Q: The target is an archaeal DUF424 family protein.

Target sequence: MVIVGDDMVAKVRVNMFPCENKTEIEVVSNSDGDFIITVVSSCAKAKKFIEGLNPLSLTDLSNKSESKIFKKFIESDMSANCLVLSGVLTAGWVEAGMIARSMAKKGVPLSIEFIE

Starting binder sequence: SSKFDQLVEAFEKAGMPKLAKAVKKYKEEVGEEKEDEKARQFVDQFKAGSENADEDDEDDQRMLETLDRLIKIL

Backbone model:
């Protein structure tokens, strides 16, 4: 039996129609027990927000009140409804086992949609 | 001896050494007084993540087998 693909990378794309910026976020764990974010974005605010976060710990992903992700978002000039915060958490949660990897492999969207 | 030490071992035995290391660091950060509370919280988060697991997916199979071990610890 050949084992393939057990190093799948948790990567998400954040799209917000009114903003029109695109942000791609990747989270990878390392042998030190840290989680490392990589970002590609057309949004300078998103790049600034993310570039100072590395490395992340399980505290940052699991404990909302102690998370430097939330602390930095609160201090930032990002719009309060920007989905980049959720993008970082979602990619990190897949890497940390808090979201099934098959959902990431299938490309299941997480979305907010206006309805009637 | 602690619940967290048993969680670390479970992840190591499941072939998840990077996550095992992250859990070990998490134990050190939460402090002795809150270890049992935070261990249960983490297992609850892991359990919630597995609720949509695909039994045909190899990574999700490992996740589900690992969850069985974690529940027995707590």
């Amino acid at each position: 039996m050949v084992i393939v693909g057990d190093d799948m990378v948790a990567k998400v794309r954040v799209n917000m129609f009114p903003c029109e910026n695109k942000t791609e976020i990747e989270v990878v764990s390392n042998s030190d027990g840290d989680f490392i974010i990589t970002v590609v974005s057309s949004c300078a605010k998103a790049k600034k927000f993310i570039e100072g976060l590395n490395p992340l710990s399980l505290t940052d992903l699991s404990n909302k009140s102690e998370s430097k992700i939330f602390k930095k978002f609160i201090e930032s000039d990002m719009s309060a409804n920007c989905l980049v915060l959720s993008g970082v958490l979602t990619a990190g949660w897949v890497e940390a086992g808090m979201i099934a990897r098959s959902m990431a492999k299938k490309g299941v969207p997480l979305s907010i949609e206006f309805i009637e | 001896s602690s619940k967290f030490d048993q969680l670390v071992e479970a992840f190591e035995k499941a072939g998840m050494p990077k996550l095992a290391k992250a859990v070990k660091k998490y134990k050190e950060e939460v402090g002795e007084e809150k270890e049992d509370e935070k261990a249960r919280q983490f297992v609850d988060q892991f359990k919630a993540g597995s609720e949509n697991a695909d039994e045909d997916d190899e990574d999700d199979q490992r996740m589900l087998e690992t969850l069985d071990r974690l529940i027995k610890i707590l």

A: All structures and outcomes here are computed predictions, not measurements.

Q: Binder Asp60, in helix 4, hydrogen-bonds to the backbone of target Arg101 and Ser102 and to the Ser102 side chain. Is the D60N mutant predicted to bind less well than the starting design?

A: Yes, far weaker binding is predicted, so the starting design remains the incumbent. The mutant cannot be placed reliably on the target, leaving its contacts unknown. Backbone NH groups suit a charged carboxylate with two acceptor oxygens, and a neutral amide is probably a poor substitute.

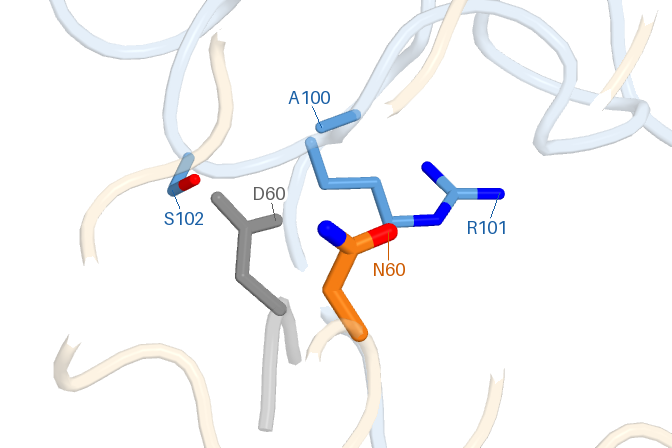
D60N beside target Ala100, Arg101 and Ser102, with the old side chain gray, the new one orange and target residues blue. In every panel, a dashed line is a polar contact in that particular model; the description keeps to bonds found in a majority of the models.

Q: Binder Ala22, in helix 2, sits against target Gly33, Phe35 and Leu58, and binder Met63, in helix 4, against target Ala100. What does A22Y+M63F do to predicted target engagement?

A: Much weaker engagement is predicted. Tyr22 hydrogen-bonds to target Ser29 and Phe63 spreads over target Met98, Ile99 and Ala100, but binder Lys18 leaves target Ser29 and Asn30. The tyrosine may wedge helix 2 away, though either mutation could be responsible.

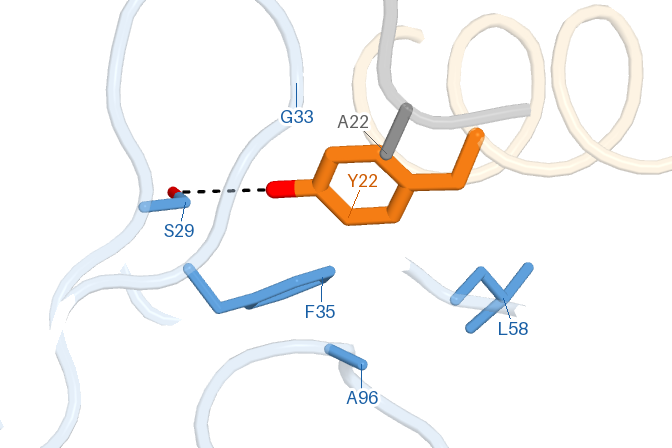
A22Y among target Ser29, Gly33, Phe35, Leu58 and Ala96.

Q: Binder Phe46, in helix 3, rests on target Gly97, while binder Ala53, in a loop, grazes target Ala100 and Ser102. Would F46Y+A53P be worth keeping?

A: No, predicted binding declines. Tyr46 shifts to target Met98, and Pro53 makes no lasting contact. The hydroxyl may displace the ring, or proline may constrain the loop; the pair does not separate these effects.

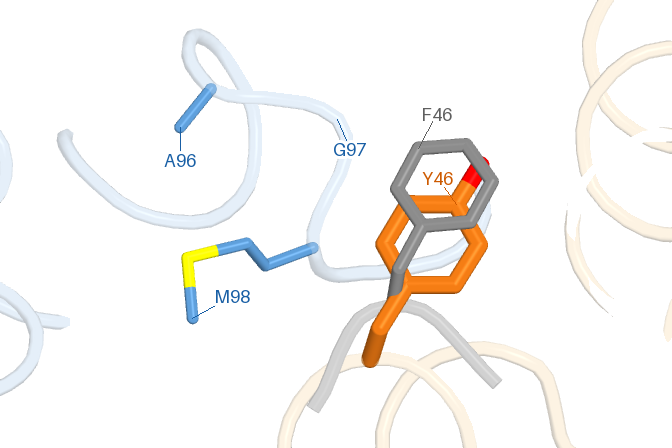
F46Y beside target Ala96, Gly97 and Met98.

Q: Binder Tyr26, in helix 2, lies across target Leu58, Thr59 and Asn63, hydrogen-bonding to the last. Is Y26N expected to bind less well than the incumbent?

A: Yes, weaker binding is expected. Asn26 still touches target Leu58 and bonds to Thr59, but no longer reaches Asn63, and binder Glu29 loses its own bond to target Thr59. The broad ring probably seats this helix better than a short amide can.

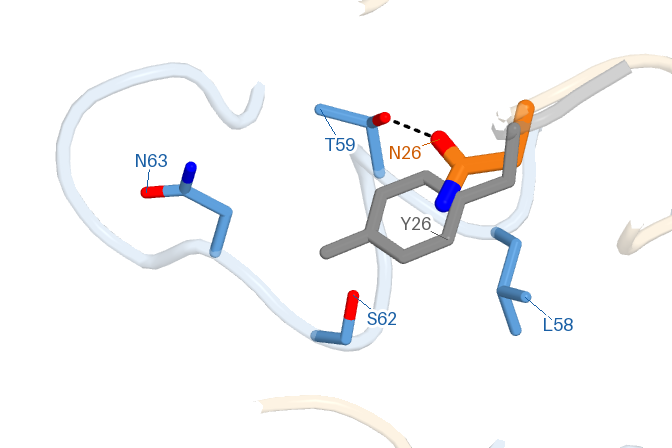
Y26N with target Leu58, Thr59, Ser62 and Asn63.

Q: Take binder Phe46 again, on target Gly97, and binder Ala53, near target Ala100 and Ser102. Predict the consequence of F46H+A53F.

A: Weaker engagement is expected. His46 bonds to the backbone of target Ala96 and Phe53 leans on target Ala100, but the backbone hydrogen bond between binder Gly49 and target Ala100 disappears. That loss may outweigh the gains, though it cannot be assigned to one mutation.

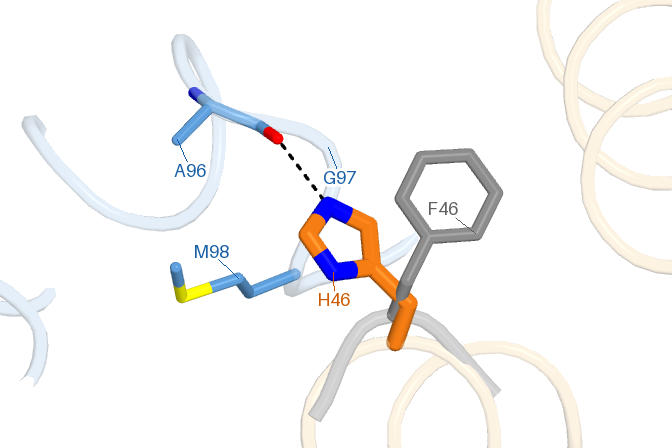
F46H next to target Ala96, Gly97 and Met98.

Q: In binder helix 2, Leu19 touches target Ala96, and Ala22 meets target Gly33, Phe35 and Leu58. If L19A+A22R were adopted, would it be worth keeping?

A: No, computed binding declines sharply. Ala19 loses touch with the target, while Arg22 keeps the alanine's neighbours and bonds to target Ser29. Removing a hydrophobic side chain and crowding a long, charged one into a small space could both contribute.

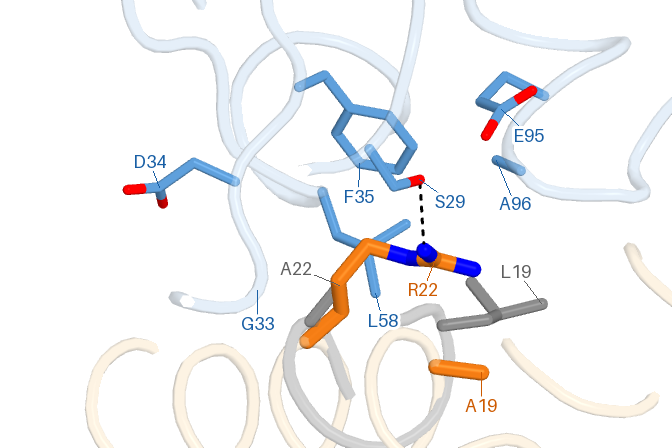
L19A+A22R with target residues including Ser29, Gly33, Phe35, Leu58 and Ala96.

Q: Binder Gln45, in helix 3, touches target Met98 and hydrogen-bonds to the side chain and backbone of target Ser62. Is weaker binding predicted for Q45H?

A: No, comparable binding is predicted, and the incumbent stays. His45 lacks those hydrogen bonds but still lies against both target residues, which suggests that the bonds add little net benefit.

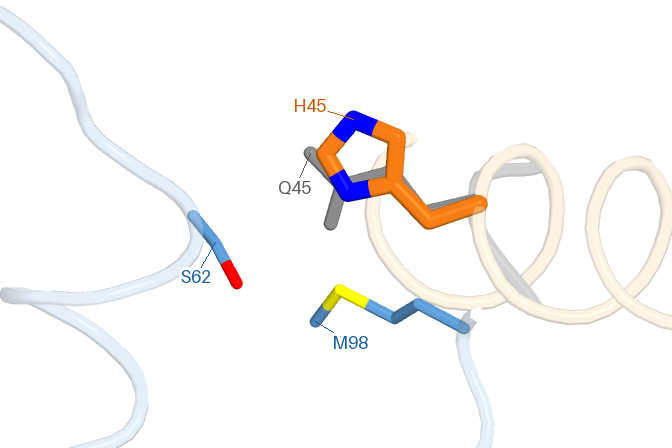
Q45H beside target Ser62 and Met98.

Q: Binder Ala22 faces target Gly33, Phe35 and Leu58, and binder Phe42, in helix 3, contacts target Leu58 and Met98. What follows from A22L+F42Y?

A: Engagement is predicted to weaken. Leu22 trades target Leu58 for Ser29, and Tyr42 adds a bond to the backbone of target Ala96. Binder Lys18 again loses target Ser29 and Asn30. With the tyrosine and arginine mutants, this suggests limited room at binder position 22, although each carries a second mutation.

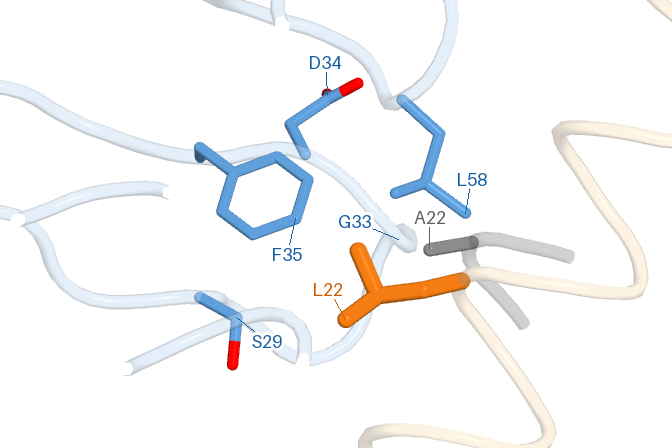
A22L among target Ser29, Gly33, Asp34, Phe35 and Leu58.

Q: Would Q45T be worth adopting, where the binder's glutamine meets target Ser62 and Met98?

A: No, modelled binding declines. Thr45 retains only target Met98, and binder Tyr26 loses its bond to target Asn63. Since histidine manages without the glutamine's hydrogen bonds, the cause may be threonine's branching near the backbone, which is awkward in a helix.

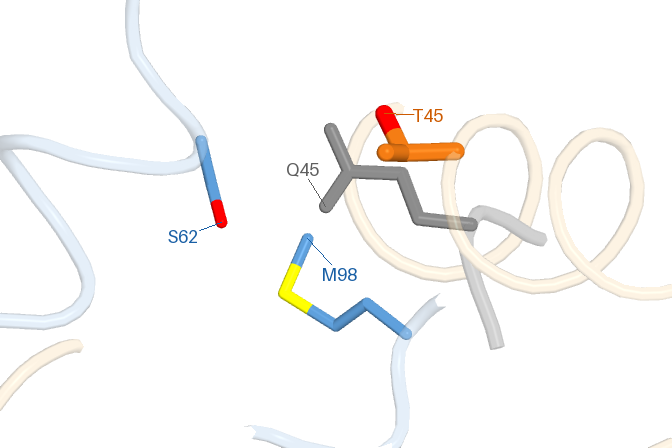
Q45T with target Ser62 and Met98.

Q: Binder Lys21, in helix 2, lies against target Asp32 and Gly33. Binder Asp59, in helix 4, touches target Arg101 and forms a salt bridge with target Lys105. Would K21M+D59Q be expected to bind less well?

A: Yes, weaker binding is predicted. Met21 keeps the lysine's contacts, while Gln59 reaches target Gly5 and replaces the salt bridge with a hydrogen bond. Losing a negative charge beside this basic patch is a plausible cause, though not an isolated one.

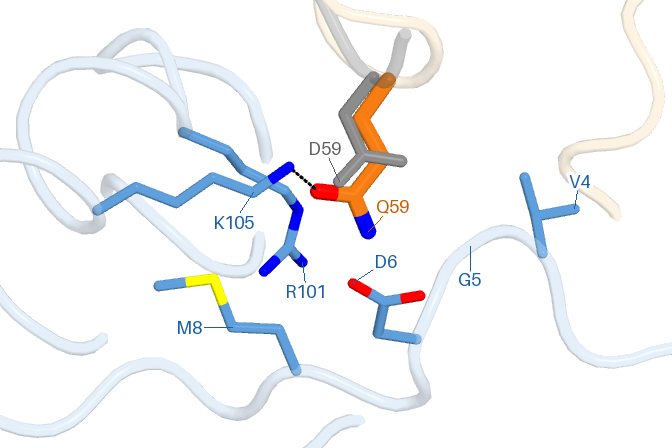
D59Q with nearby target residues including Gly5, Arg101 and Lys105.

Q: Binder Lys38, in helix 3, only brushes target Asn63. Predict the consequence of K38E.

A: Weaker engagement is expected. Glu38 has no persistent target contact, yet binder Tyr26 parts from target Asn63 and binder Gln45 loses a bond to target Ser62. Reversing a charge at the rim may unsettle its neighbours indirectly.

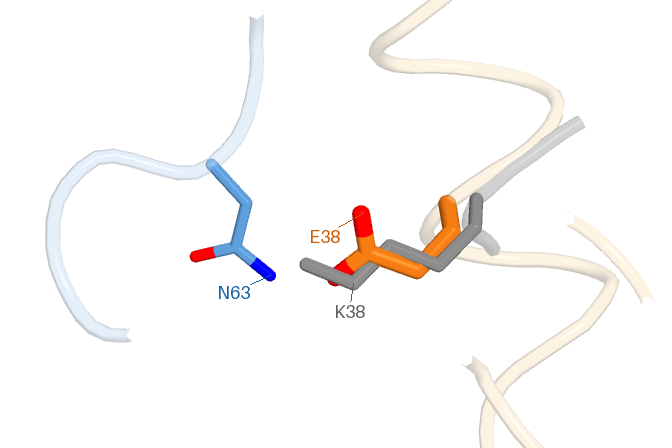
K38E near target Asn63.

Q: Binder Gln45 contacts target Ser62 and Met98, and binder Asp54, in the loop, pairs with target Lys106. Is Q45D+D54N worth keeping?

A: No, predicted binding declines. Asp45 touches target Trp93 instead, and Asn54 only skims target Ser102 and Lys106, without the salt bridge. Either the short acid in the helix or the neutralized loop residue could account for this.

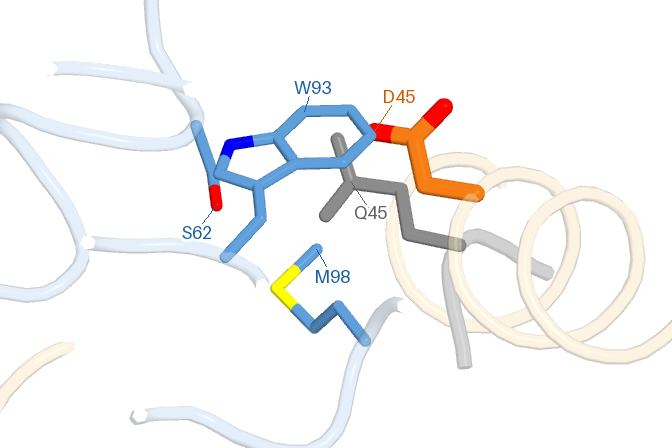
Q45D with target Ser62, Trp93 and Met98.

Q: Binder Lys21 lies by target Asp32 and Gly33, while binder Ala48, in helix 3, has no regular target contact. Is K21A+A48E predicted to bind less well?

A: No, better binding is predicted, and this mutant becomes the incumbent. Ala21 just grazes target Ser31, Asp32 and Gly33, Glu48 finds no stable partner, and binder Lys25 and Tyr26 lose hydrogen bonds. The contacts thus do not explain the gain. Alanine's liking for helices or a more negative overall charge might help.

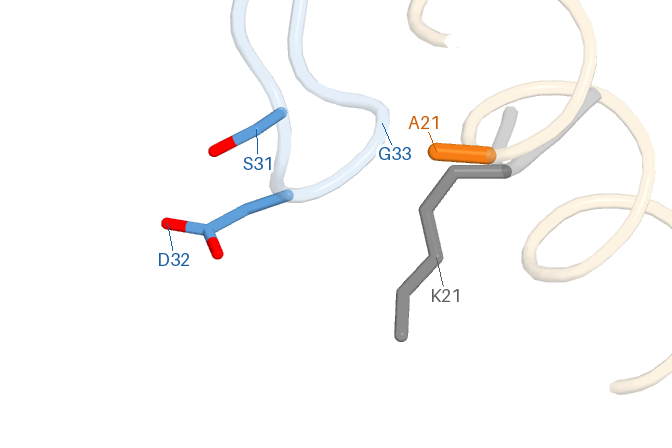
K21A beside target Ser31, Asp32 and Gly33.

Q: In this incumbent, Gln45 still meets target Ser62 and Met98, and Phe46 rests on target Gly97. What does Q45S+F46S do to modelled engagement?

A: Little change is predicted, and the pair is not carried forward. Both serines hardly reach the target. Binder Asp54 swaps its salt bridge with target Lys106 for a backbone hydrogen bond to target Ser102, and binder Tyr26 gains target Ser62. Such rearrangements may offset the lost packing.

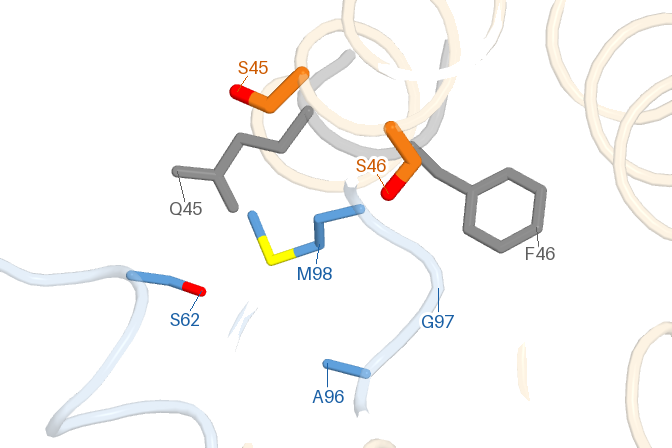
Q45S+F46S with target Ser62, Ala96, Gly97 and Met98.

Q: Binder Gly49, in helix 3, bonds backbone to backbone with target Ala100. Binder Asp57, in the loop, touches target Ser102 and pairs with target Lys105. Would G49V+D57Y be worth adopting?

A: No, computed binding declines. Val49 presses on target Met98 and Ala100 without the backbone bond, and Tyr57 lies along target Arg101, Ser102 and Lys105. The salt bridges from binder positions 54, 57 and 59 all vanish. Added bulk seems a poor exchange for these polar links, whichever mutation matters more.

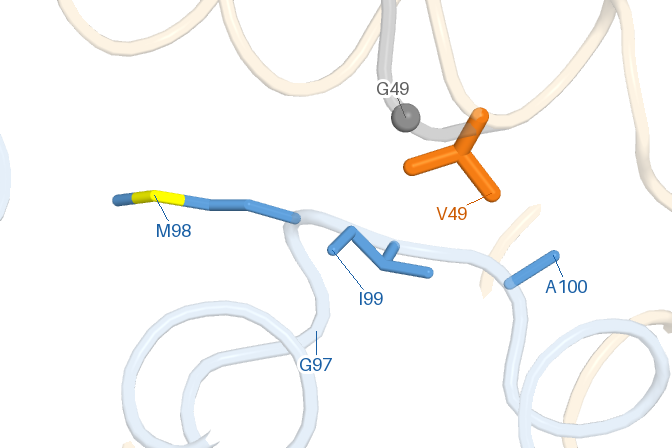
G49V beside target Gly97, Met98, Ile99 and Ala100.

Q: Binder Phe42 sits against target Leu58 and Met98. Is F42M expected to bind less well than the incumbent?

A: No, better binding is expected, and F42M joins K21A+A48E in the incumbent. Met42 keeps target Leu58, and binder Phe46 picks up target Met98, although binder Gln45 loses its bond to the backbone of target Ser62. A flexible hydrophobic side chain may let the helices settle more comfortably on this patch.

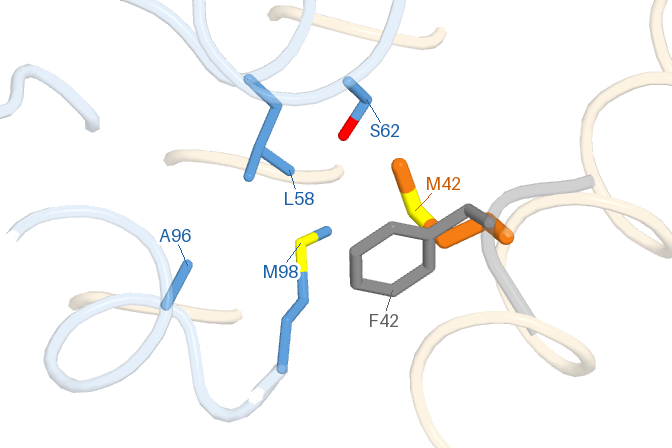
F42M among target Leu58, Ser62, Ala96 and Met98.

Q: Binder Gln45 now bonds to the side chain of target Ser62 and touches target Met98. Binder Leu70, in helix 4, makes no lasting target contact. Predict the consequence of Q45D+L70A.

A: Weaker engagement is expected. Asp45 keeps only target Met98. Aspartate is a poor helix former, and shortening Leu70 might loosen the binder's own packing, so the cause remains open.

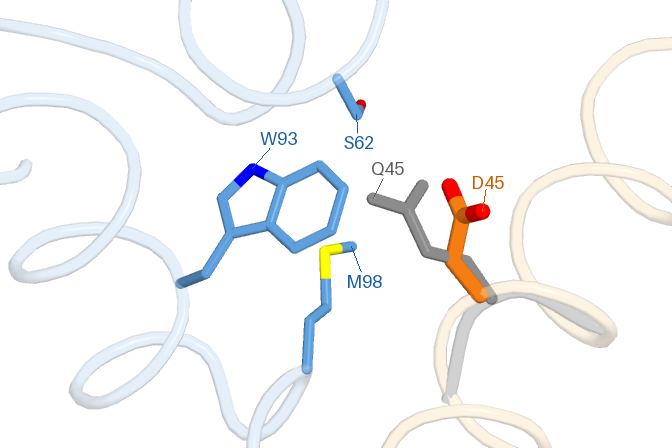
Q45D near target Ser62, Trp93 and Met98.

Q: Binder Val8, in helix 1, has no sustained contact with the target. Would V8A be worth keeping?

A: Not especially; predicted binding barely changes, and the incumbent stays. Ala8 is also away from the target, which probably explains the tolerance.

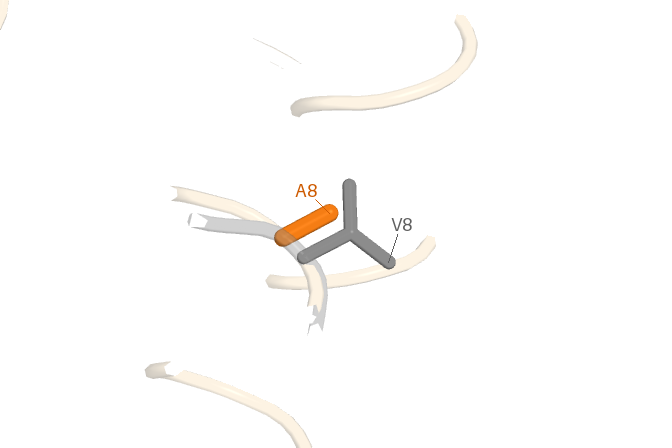
V8A, with no target residue close enough to be drawn.

Q: Which design comes out best overall?

A: The one carrying K21A+F42M+A48E. It is predicted to bind better than the starting design, and its interface is modelled with confidence.

Final binder sequence: SSKFDQLVEAFEKAGMPKLAAAVKKYKEEVGEEKEDEKARQMVDQFKEGSENADEDDEDDQRMLETLDRLIKIL

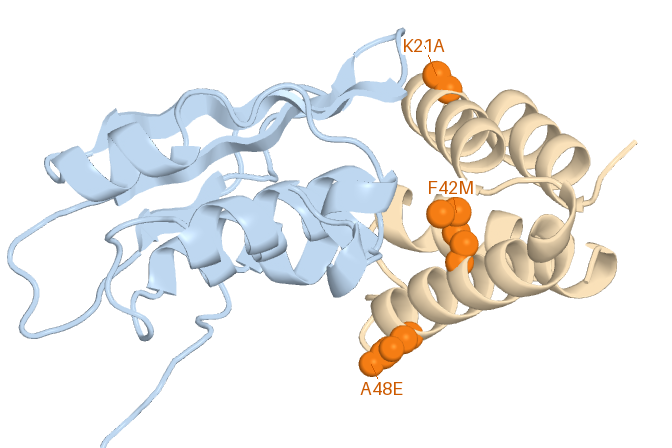
The whole final complex, with the target pale blue, the binder pale orange and the side chains that differ from the start as orange spheres.

Q: What does this target want from a binder?

A: The predictions favor acidic side chains facing the target stretch from Arg101 to Lys106. Binder Asp60 is the clearest case, since even asparagine is a large setback. Binder Asp54, Asp57 and Asp59 add salt bridges to that stretch, and binder Gly49 bonds to the backbone of target Ala100, though support for these comes from paired mutations.

Around target Phe35 and Leu58, they favor a small residue at binder position 22, tyrosine over asparagine at 26, and methionine over phenylalanine at 42. At the rim, binder Lys18 and Lys25 pair with target Asp7 and Asp34. Binder Ala21 and Glu48 are favored together, for reasons the contacts leave unclear. Binder position 45 accepts glutamine or histidine, and even serine when position 46 is also serine.

The predictions argue against threonine at binder position 45 and glutamate at 38. With less certainty about the individual mutations, they also disfavor aspartate at 45, bulk at 22 or 49, and neutralizing the acids at 54, 57 or 59. An extra hydrogen bond or contact is not enough reason to keep a mutation, since several mutants gain one and are still predicted to bind less well.